# Reading a nanobody interface with an S24 family peptidase

Target, an S24 family peptidase from Litorimonas: MLSAIKVEGDSMSPTLCNGDYIVIIKPRSIRAGLIFVINHPRLGCIVKRLETIGESELWFKGDNPISTSSLKIGPVQQEMLRGRAILAITPKGIKRL

Starting binder, a nanobody (VHH): EVQLQASGGGFVQPGGSLRLSCAASGYSSNLLLIGWFRQAPGKEREFVSAIMASRDGRTYYADSVKGRFTISRDNSKNTVYLQMNSLRAEDTATYYCAPIILDTSNYPDDDDDYWGQGTQVTVSS

Co-folded model of the target and the binder:
Amino acid sequence: MLSAIKVEGDSMSPTLCNGDYIVIIKPRSIRAGLIFVINHPRLGCIVKRLETIGESELWFKGDNPISTSSLKIGPVQQEMLRGRAILAITPKGIKRL
Amino acid sequence: EVQLQASGGGFVQPGGSLRLSCAASGYSSNLLLIGWFRQAPGKEREFVSAIMASRDGRTYYADSVKGRFTISRDNSKNTVYLQMNSLRAEDTATYYCAPIILDTSNYPDDDDDYWGQGTQVTVSS
């Protein structure tokens, strides 16, 4: 069984658009450039791209140039990662992430 | 909950064909797609094809299999098929079918991804 989550908002535009679905798996691989779903204590369930791996924390950004900066998201602990997004299901088709 | 059983693998020569079956049992109102994935030794699992659970039955294919593989569904048998034609050595893998479930929960899912038993496809001269 694989889980899918509906994308809400435009912070990952144009990579992910509002209304797309993403398929997630357990976040075993953590590398810059991968996309994760985060259970953020302040922001709730958000989807962002891993920008920088710090010594004990992770820094994320949205792909939309006008979206929330990594500073506004703040440091993310690995335990906050709900899943790694591996596929987008869009009106144009399924794409690999 | 939906349970899937993959079958139909085997040995085949390059250029040959196989049809894989994914028999479904159970129910989930949140079932979005049934997907085929494959894994070759030493590689990550990769997406192959998927079909919407909805009645429009929209289909999706990875670029590497477009034009060679066809996914279809027989609702009277609760079975999804993957017809694999023009098989190549790079198609050698264990093939898995998995339900893709819309998850509206905010809770972390700490379970392993539920792939079930796969079916081996070996393409060799």

The site centres on the target's N-terminal strand. In the starting design, the binder's CDR3 lies alongside it, with Pro99, Ile101 and Asp103 forming backbone hydrogen bonds to target Leu2 and Ala4. CDR1 touches target Tyr21 and Ile89, while framework residues Phe37, Phe47 and Tyr60 cover a patch around target Leu87 and Ile94. The target's basic Lys26, Arg28 and Arg82 lie nearby.

Every complex described here is a computed model, and every outcome is a prediction drawn from such models, not a measurement. Residues are numbered sequentially along each chain, not by an antibody scheme.

## The CDR3 strand and its surroundings

What does Leu102→Arg, in CDR3, do to the starting design?

Result: Predicted affinity is about the same, and the starting design remains the running best. Arginine rests against target Tyr21 as leucine does, so its long aliphatic stem can probably stand in for a hydrophobic side chain here.

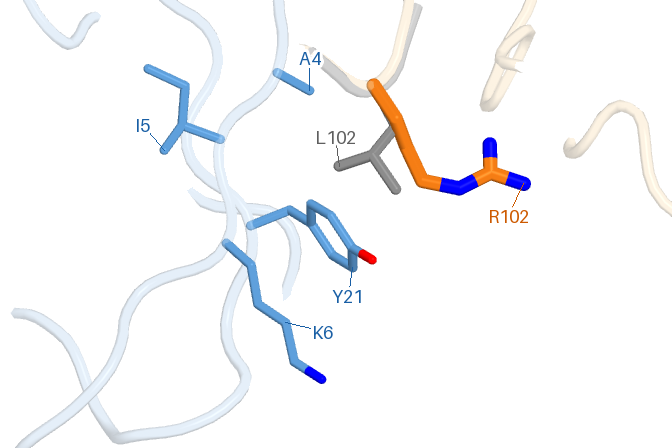
Leu102→Arg is shown with target Ala4, Ile5, Lys6 and Tyr21, with the old side chain gray, the new one orange and target residues blue. Dashes in these pictures mark polar contacts in a single prediction; a bond that most other predictions lack is treated as absent in the text.

How does Ala50→Ile, in CDR2, fare?

Result: The design scores far below the running best. Isoleucine presses against target Ile94, which alanine only grazes, but binder Phe37 loses target Leu87 and binder Glu44 loses its salt bridge to target Arg84. The added bulk may wedge the framework away from the target.

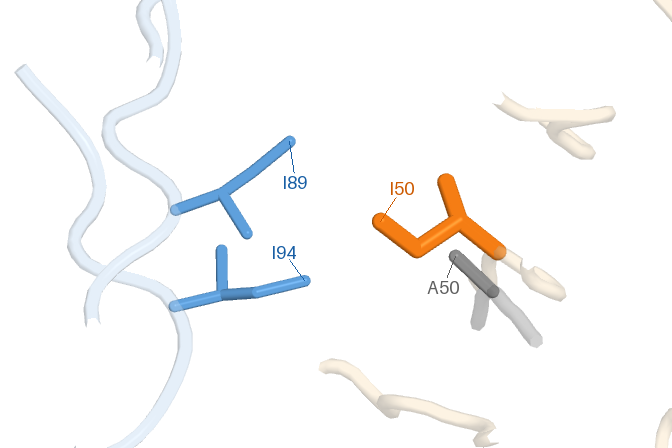
Ala50→Ile is shown with target Ile89 and Ile94.

What follows from Leu32→Asp/Ser105→Gln/Asp110→Val, spanning CDR1 and CDR3?

Result: The modelled interaction gets weaker. Position 32 loses target Tyr21, and position 105 loses its backbone hydrogen bond to target Arg82. Position 110 trades a salt bridge with target Lys26 for packing against Ile24, Ile25 and Lys26. Binder Leu33 and Ile100 also let go of target Ile89 and Val23, respectively. The cost cannot be assigned to any one substitution.

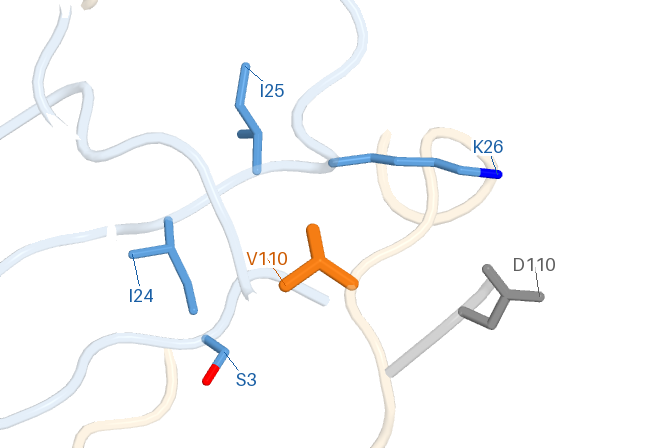
Asp110→Val is shown with target Ser3, Ile24, Ile25 and Lys26, the old binder overlaid on the new pose.

What happens with Ile100→Thr, within the CDR3 strand?

Result: Predicted affinity is much lower. Isoleucine sits against target Leu2 and Val23, whereas the threonine design cannot be placed reliably on the target. Both side chains are beta-branched, which suggests that this spot depends on isoleucine's greater size and nonpolar character.

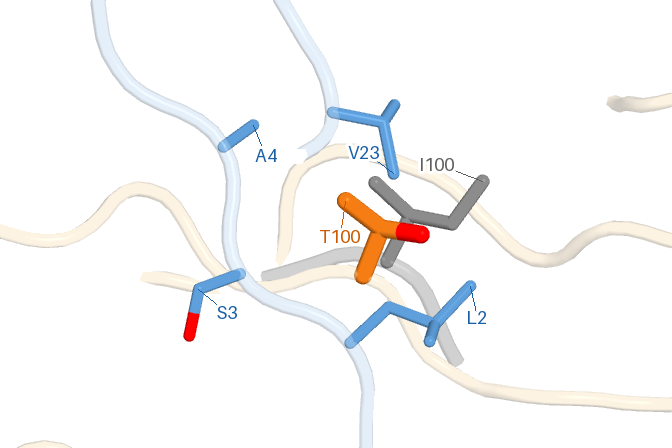
Ile100→Thr appears beside target Leu2, Ser3, Ala4 and Val23.

How does CDR3 respond to Pro99→Phe/Ile101→Val/Pro108→Ser?

Result: The predicted effect is strongly negative, and no trustworthy binding arrangement emerges. In the running best, Pro99 and Ile101 both touch target Met1 and pair with the target strand, while Pro108 merely brushes target Arg82. Disturbed strand pairing is a plausible cause, though the substitutions are not tested separately.

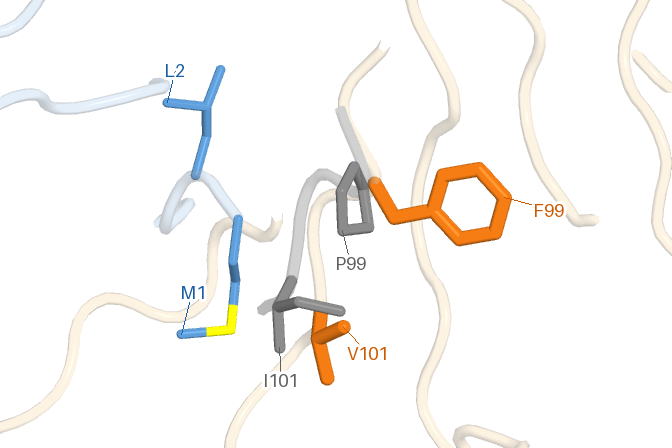
Pro99→Phe/Ile101→Val is shown with target Met1 and Leu2, the variant overlaid on the earlier pose.

What is the effect of Leu33→Ser/Leu102→Ile/Asp109→Glu, in CDR1 and CDR3?

Result: This design underperforms in silico by a wide margin, and its placement is uncertain. Beforehand, binder Leu33 contacts target Ile89, binder Leu102 contacts target Tyr21, and binder Asp109 hardly reaches target Ser3 and Lys26. Serine removes nonpolar surface and isoleucine moves a branch toward the backbone, so either could contribute.

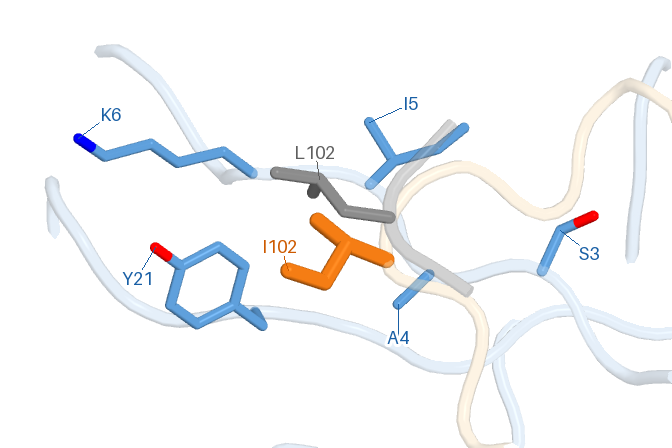
Leu102→Ile is shown with target Ser3, Ala4, Ile5, Lys6 and Tyr21, the variant overlaid on the earlier pose.

Where does Ile101→Leu/Ser105→Ala/Asp111→Phe, all in CDR3, leave the design?

Result: It scores above the starting design and becomes the running best, carrying all three substitutions forward. Leu101 preserves the strand pairing and the contact with target Met1, while Ala105 gives up the hydrogen bond to target Arg82. Where Asp111 only skims target Lys26, Phe111 spreads across target Ser3, Ile24, Ile25 and Lys26.

Binder Asp113 also engages, touching target Lys26, hydrogen bonding to its backbone and forming a salt bridge with target Arg28. The new hydrophobic coverage and polar anchoring probably explain the gain, but the credit belongs to the set.

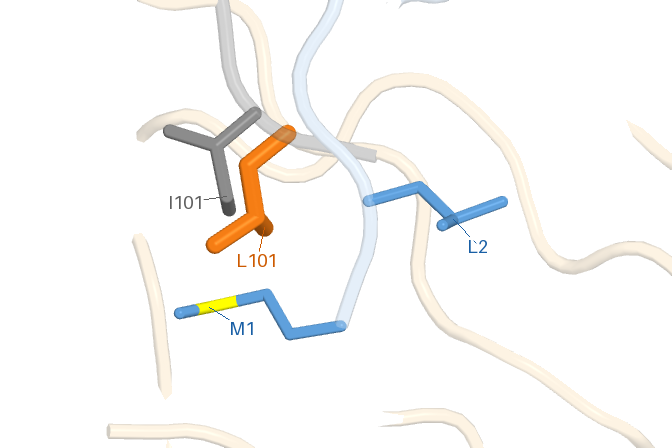
Ile101→Leu appears beside target Met1 and Leu2.

What does Asp103→Ile do at the end of the paired strand?

Result: Predicted affinity is higher, and Ile103 joins the running best. Just before this substitution, Asp103 holds only its backbone hydrogen bond to target Ala4, no longer showing its original salt bridge to target Arg82. Isoleucine keeps that bond and adds packing against target Ser3 and Ile5, and binder Leu102 now reaches Ile5 too. A nonpolar side chain that favors strand geometry seems to suit this position better than an unpaired charge.

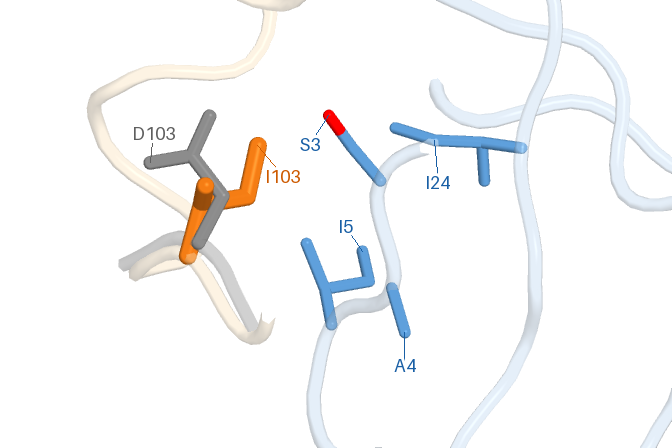
Asp103→Ile is shown with target Ser3, Ala4, Ile5 and Ile24.

## Around target Lys26, Arg28 and the neighboring strand

How does Leu32→Phe/Pro108→Asn/Asp113→Ser compare with the running best?

Result: It scores below it. Phe32 extends from target Tyr21 to Ala4 and Ile89, and Asn108 gains a hydrogen bond to target Asn39. Ser113 keeps the bond to the backbone of target Lys26 but loses the Arg28 salt bridge and the packing against Ile25 and Lys26. Binder Leu102 shifts from target Ile5 to Ala4, while binder Glu1 and Phe111 lose target Met1 and Ser3, respectively. The losses, perhaps especially the salt bridge, appear to outweigh the additions.

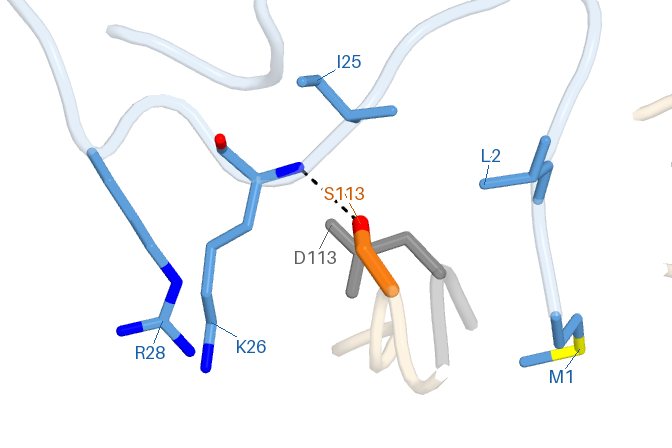
Asp113→Ser is shown with target Met1, Leu2, Ile25, Lys26 and Arg28.

What does Asp113→Tyr do on its own?

Result: The modelled interaction gets much weaker. Tyrosine lies against target Met1, Leu2 and Ile25, abandoning the Lys26 hydrogen bond and the Arg28 salt bridge. Binder Asp112 picks up a salt bridge to target Lys26, but binder Phe111 loses that residue and binder Glu1 loses target Met1. This single substitution suggests that aromatic packing cannot replace a well-placed carboxylate at 113.

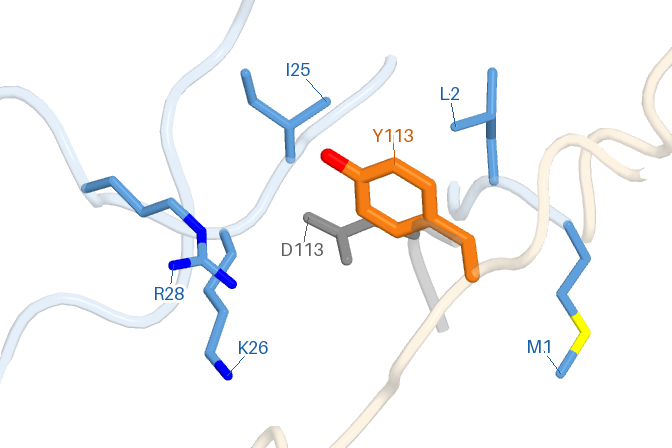
Asp113→Tyr appears among target Met1, Leu2, Ile25, Lys26 and Arg28.

What comes of Leu101→Lys/Ile103→Val/Asp109→Pro in CDR3?

Result: The predicted effect is negative. The strand's backbone hydrogen bonds survive, and Lys101 still touches target Met1. However, the shorter Val103 keeps target Ser3 without reaching Ile5, and Pro109 forfeits the salt bridge to target Arg82 that Asp109 makes in the running best. Binder Asp113 also slips off target Ile25. Intact backbone pairing is apparently not enough to offset these side-chain changes.

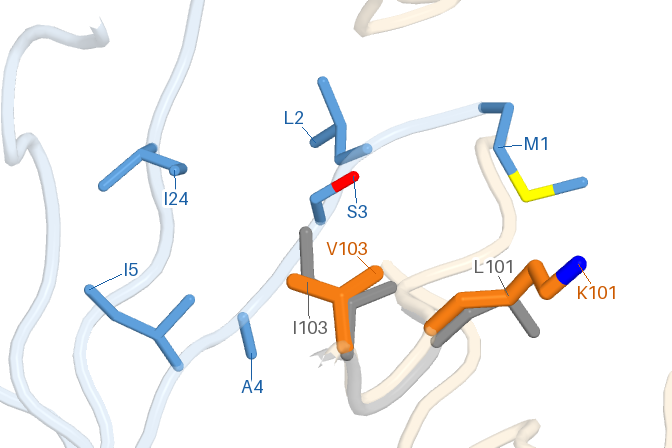
Leu101→Lys/Ile103→Val is shown with target Met1, Leu2, Ser3, Ala4, Ile5 and Ile24.

How does the design fare with Ile100→Asp?

Result: It scores far below the running best. No dependable pose is found once the isoleucine against target Leu2 and Val23 is gone. Burying a charge beside nonpolar residues is generally costly, and together with the threonine design this points to a need for a hydrophobic side chain at 100.

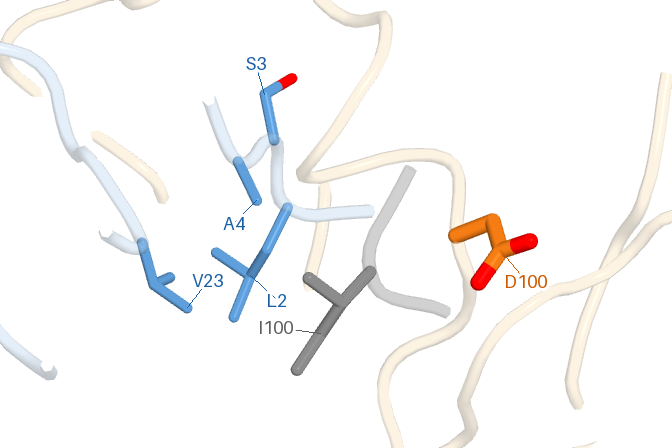
Ile100→Asp is shown with target Leu2, Ser3, Ala4 and Val23, the variant overlaid on the earlier pose.

What happens with Arg58→Gln/Phe111→Tyr/Asp113→Glu, in CDR2 and CDR3?

Result: The predicted effect is roughly neutral, so the running best stands. Gln58 drops the hydrogen bond to the backbone of target Pro91. Tyr111 covers much the same patch as phenylalanine and adds hydrogen bonds with target Ile25, Lys26 and Arg82. Glu113 reproduces the contacts of aspartate, including the salt bridge to target Arg28. Gains and losses may cancel, or each may be small.

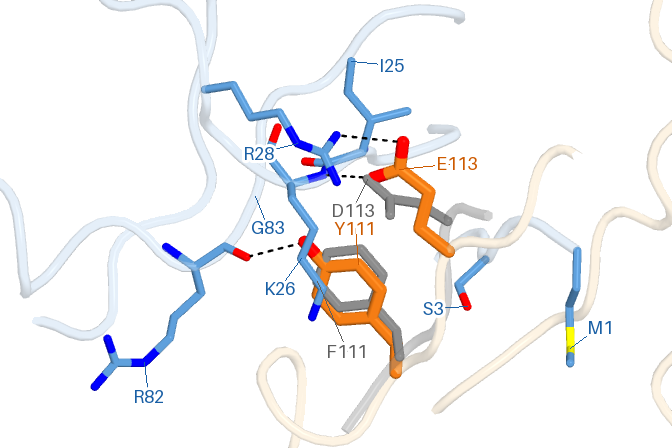
Phe111→Tyr/Asp113→Glu is shown with target Met1, Ser3, Ile25, Lys26, Arg28, Arg82 and Gly83.

## Target Met1 and the surface around Ile24

What is the effect of Tyr114→Leu, at the end of CDR3?

Result: Predicted affinity is much lower. Tyr114 both lies against target Met1 and shares a backbone hydrogen bond with it, while leucine makes no lasting contact with the target. Because even the backbone bond disappears, the cause may be a shift in this end of the loop, beyond simple loss of the ring.

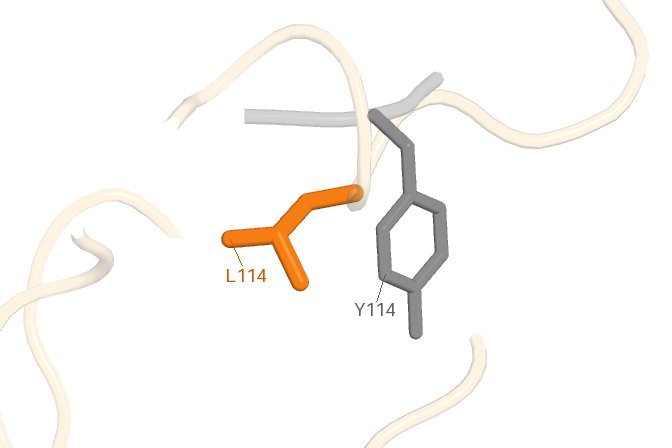
Tyr114→Leu is shown with the old binder overlaid on the new pose and no target residue near enough to draw.

How does CDR3 respond to Tyr107→Phe/Phe111→Leu/Tyr114→Ser?

Result: The design outperforms the running best in silico and takes its place, with all three substitutions retained. Tyr107 has no stable contact, but Phe107 settles against target Ile5, Ile24, Val37 and Arg82. Removing the hydroxyl plausibly lets the ring enter this largely nonpolar patch, although no design isolates that substitution.

Leu111 gives up target Ser3 but still covers Ile24, Ile25 and Lys26. Target Met1 loses its packing with binder positions 1 and 114, yet Ser114 keeps the backbone hydrogen bond that Leu114 lacks. In this setting, a ring at 114 is dispensable.

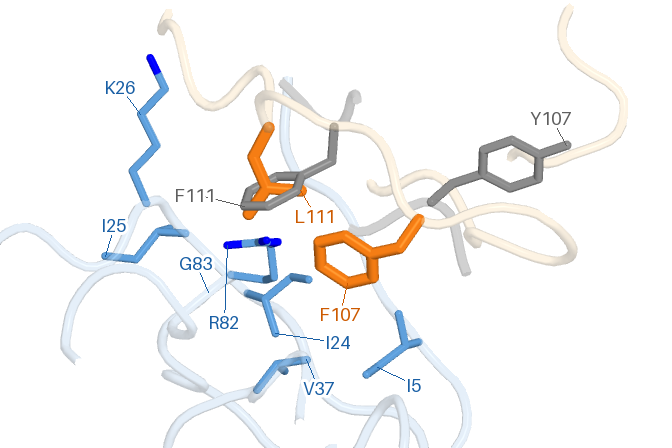
Tyr107→Phe/Phe111→Leu is shown with target Ile5, Ile24, Ile25, Lys26, Val37, Arg82 and Gly83.

What follows from Arg58→Ser/Leu111→Met/Ser114→Thr?

Result: The modelled interaction gets weaker. Ser58 loses the hydrogen bond to the backbone of target Pro91. Met111 keeps leucine's contacts and adds target Ser3, Thr114 keeps the bond to target Met1, and binder Asp109 gains a salt bridge to target Arg82. The contacts explain this outcome poorly, since the Gln58 design loses the same bond with no net cost.

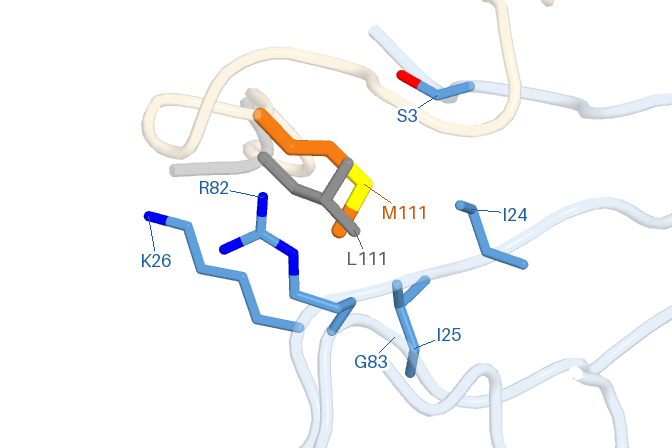
Leu111→Met appears beside target Ser3, Ile24, Ile25, Lys26, Arg82 and Gly83.

Where does Ala50→Ile/Pro99→Leu/Leu111→Arg leave the design?

Result: It underperforms the running best in silico by a large margin. Ile50 again meets target Ile94, and Leu99 keeps its backbone bond to target Leu2 but loses Met1. Arg111 leaves target Ile24, Ile25 and Lys26 for Met1, perhaps repelled by nearby positive charge, and binder Phe107 loses target Ile24 and Val37. Binder Asp112 also loses target Met1, and new contacts with target Leu2 and Cys45 do not compensate. Since Ala50→Ile is strongly unfavorable alone in the starting design, the share due to the other substitutions is unclear.

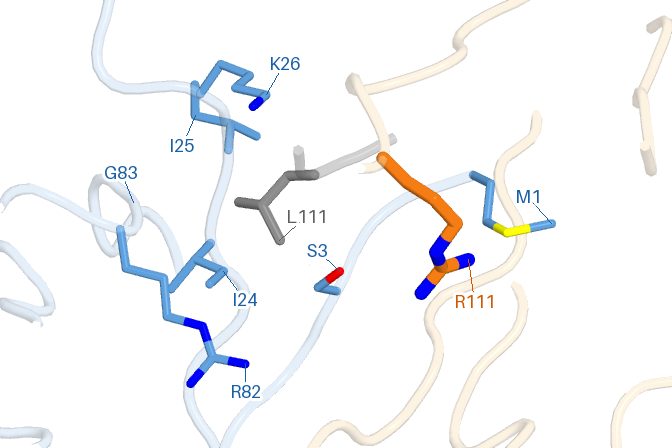
Leu111→Arg is shown with target Met1, Ser3, Ile24, Ile25, Lys26, Arg82 and Gly83.

## The whole interface

The best design overall: EVQLQASGGGFVQPGGSLRLSCAASGYSSNLLLIGWFRQAPGKEREFVSAIMASRDGRTYYADSVKGRFTISRDNSKNTVYLQMNSLRAEDTATYYCAPILLITANFPDDLDDSWGQGTQVTVSS

It carries Ile101→Leu/Asp103→Ile/Ser105→Ala/Tyr107→Phe/Asp111→Leu/Tyr114→Ser. Its predicted affinity is far higher than that of the starting design, and its interface is modelled with confidence.

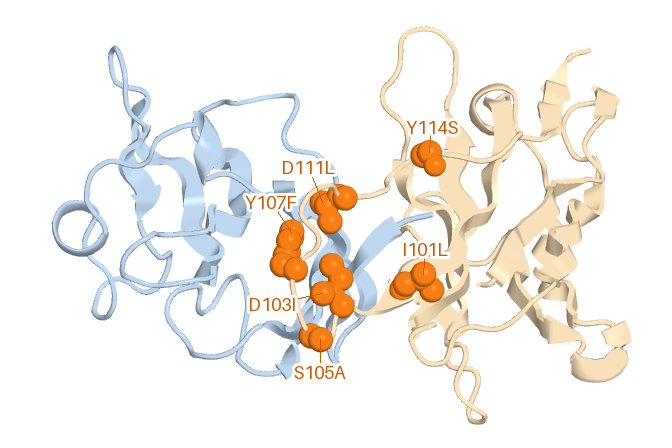
The final complex is shown with the target pale blue, the binder pale orange and the side chains that differ from the start as orange spheres.

The predictions favor a binder whose residues 99 to 103 pair with the target's N-terminal strand and cover it with mostly nonpolar side chains. The clearest evidence is for isoleucine at 100, against target Leu2 and Val23, and at 103, against target Ser3 and Ile5. Position 102 is more permissive and accepts arginine. Combined substitutions also support phenylalanine at 107 and a hydrophobic residue at 111, both near target Ile24.

Around that core, the models favor an acidic residue at 113 facing target Arg28, and a residue at 114 that preserves the backbone bond to target Met1. Binder Leu32, Leu33, Phe37, Phe47, Tyr60 and Trp115 supply further packing, and position 50 does better as alanine than as isoleucine. The predictions argue against polar or charged residues at 100, removal of the acid at 113, and added bulk that gains a local contact while displacing established ones.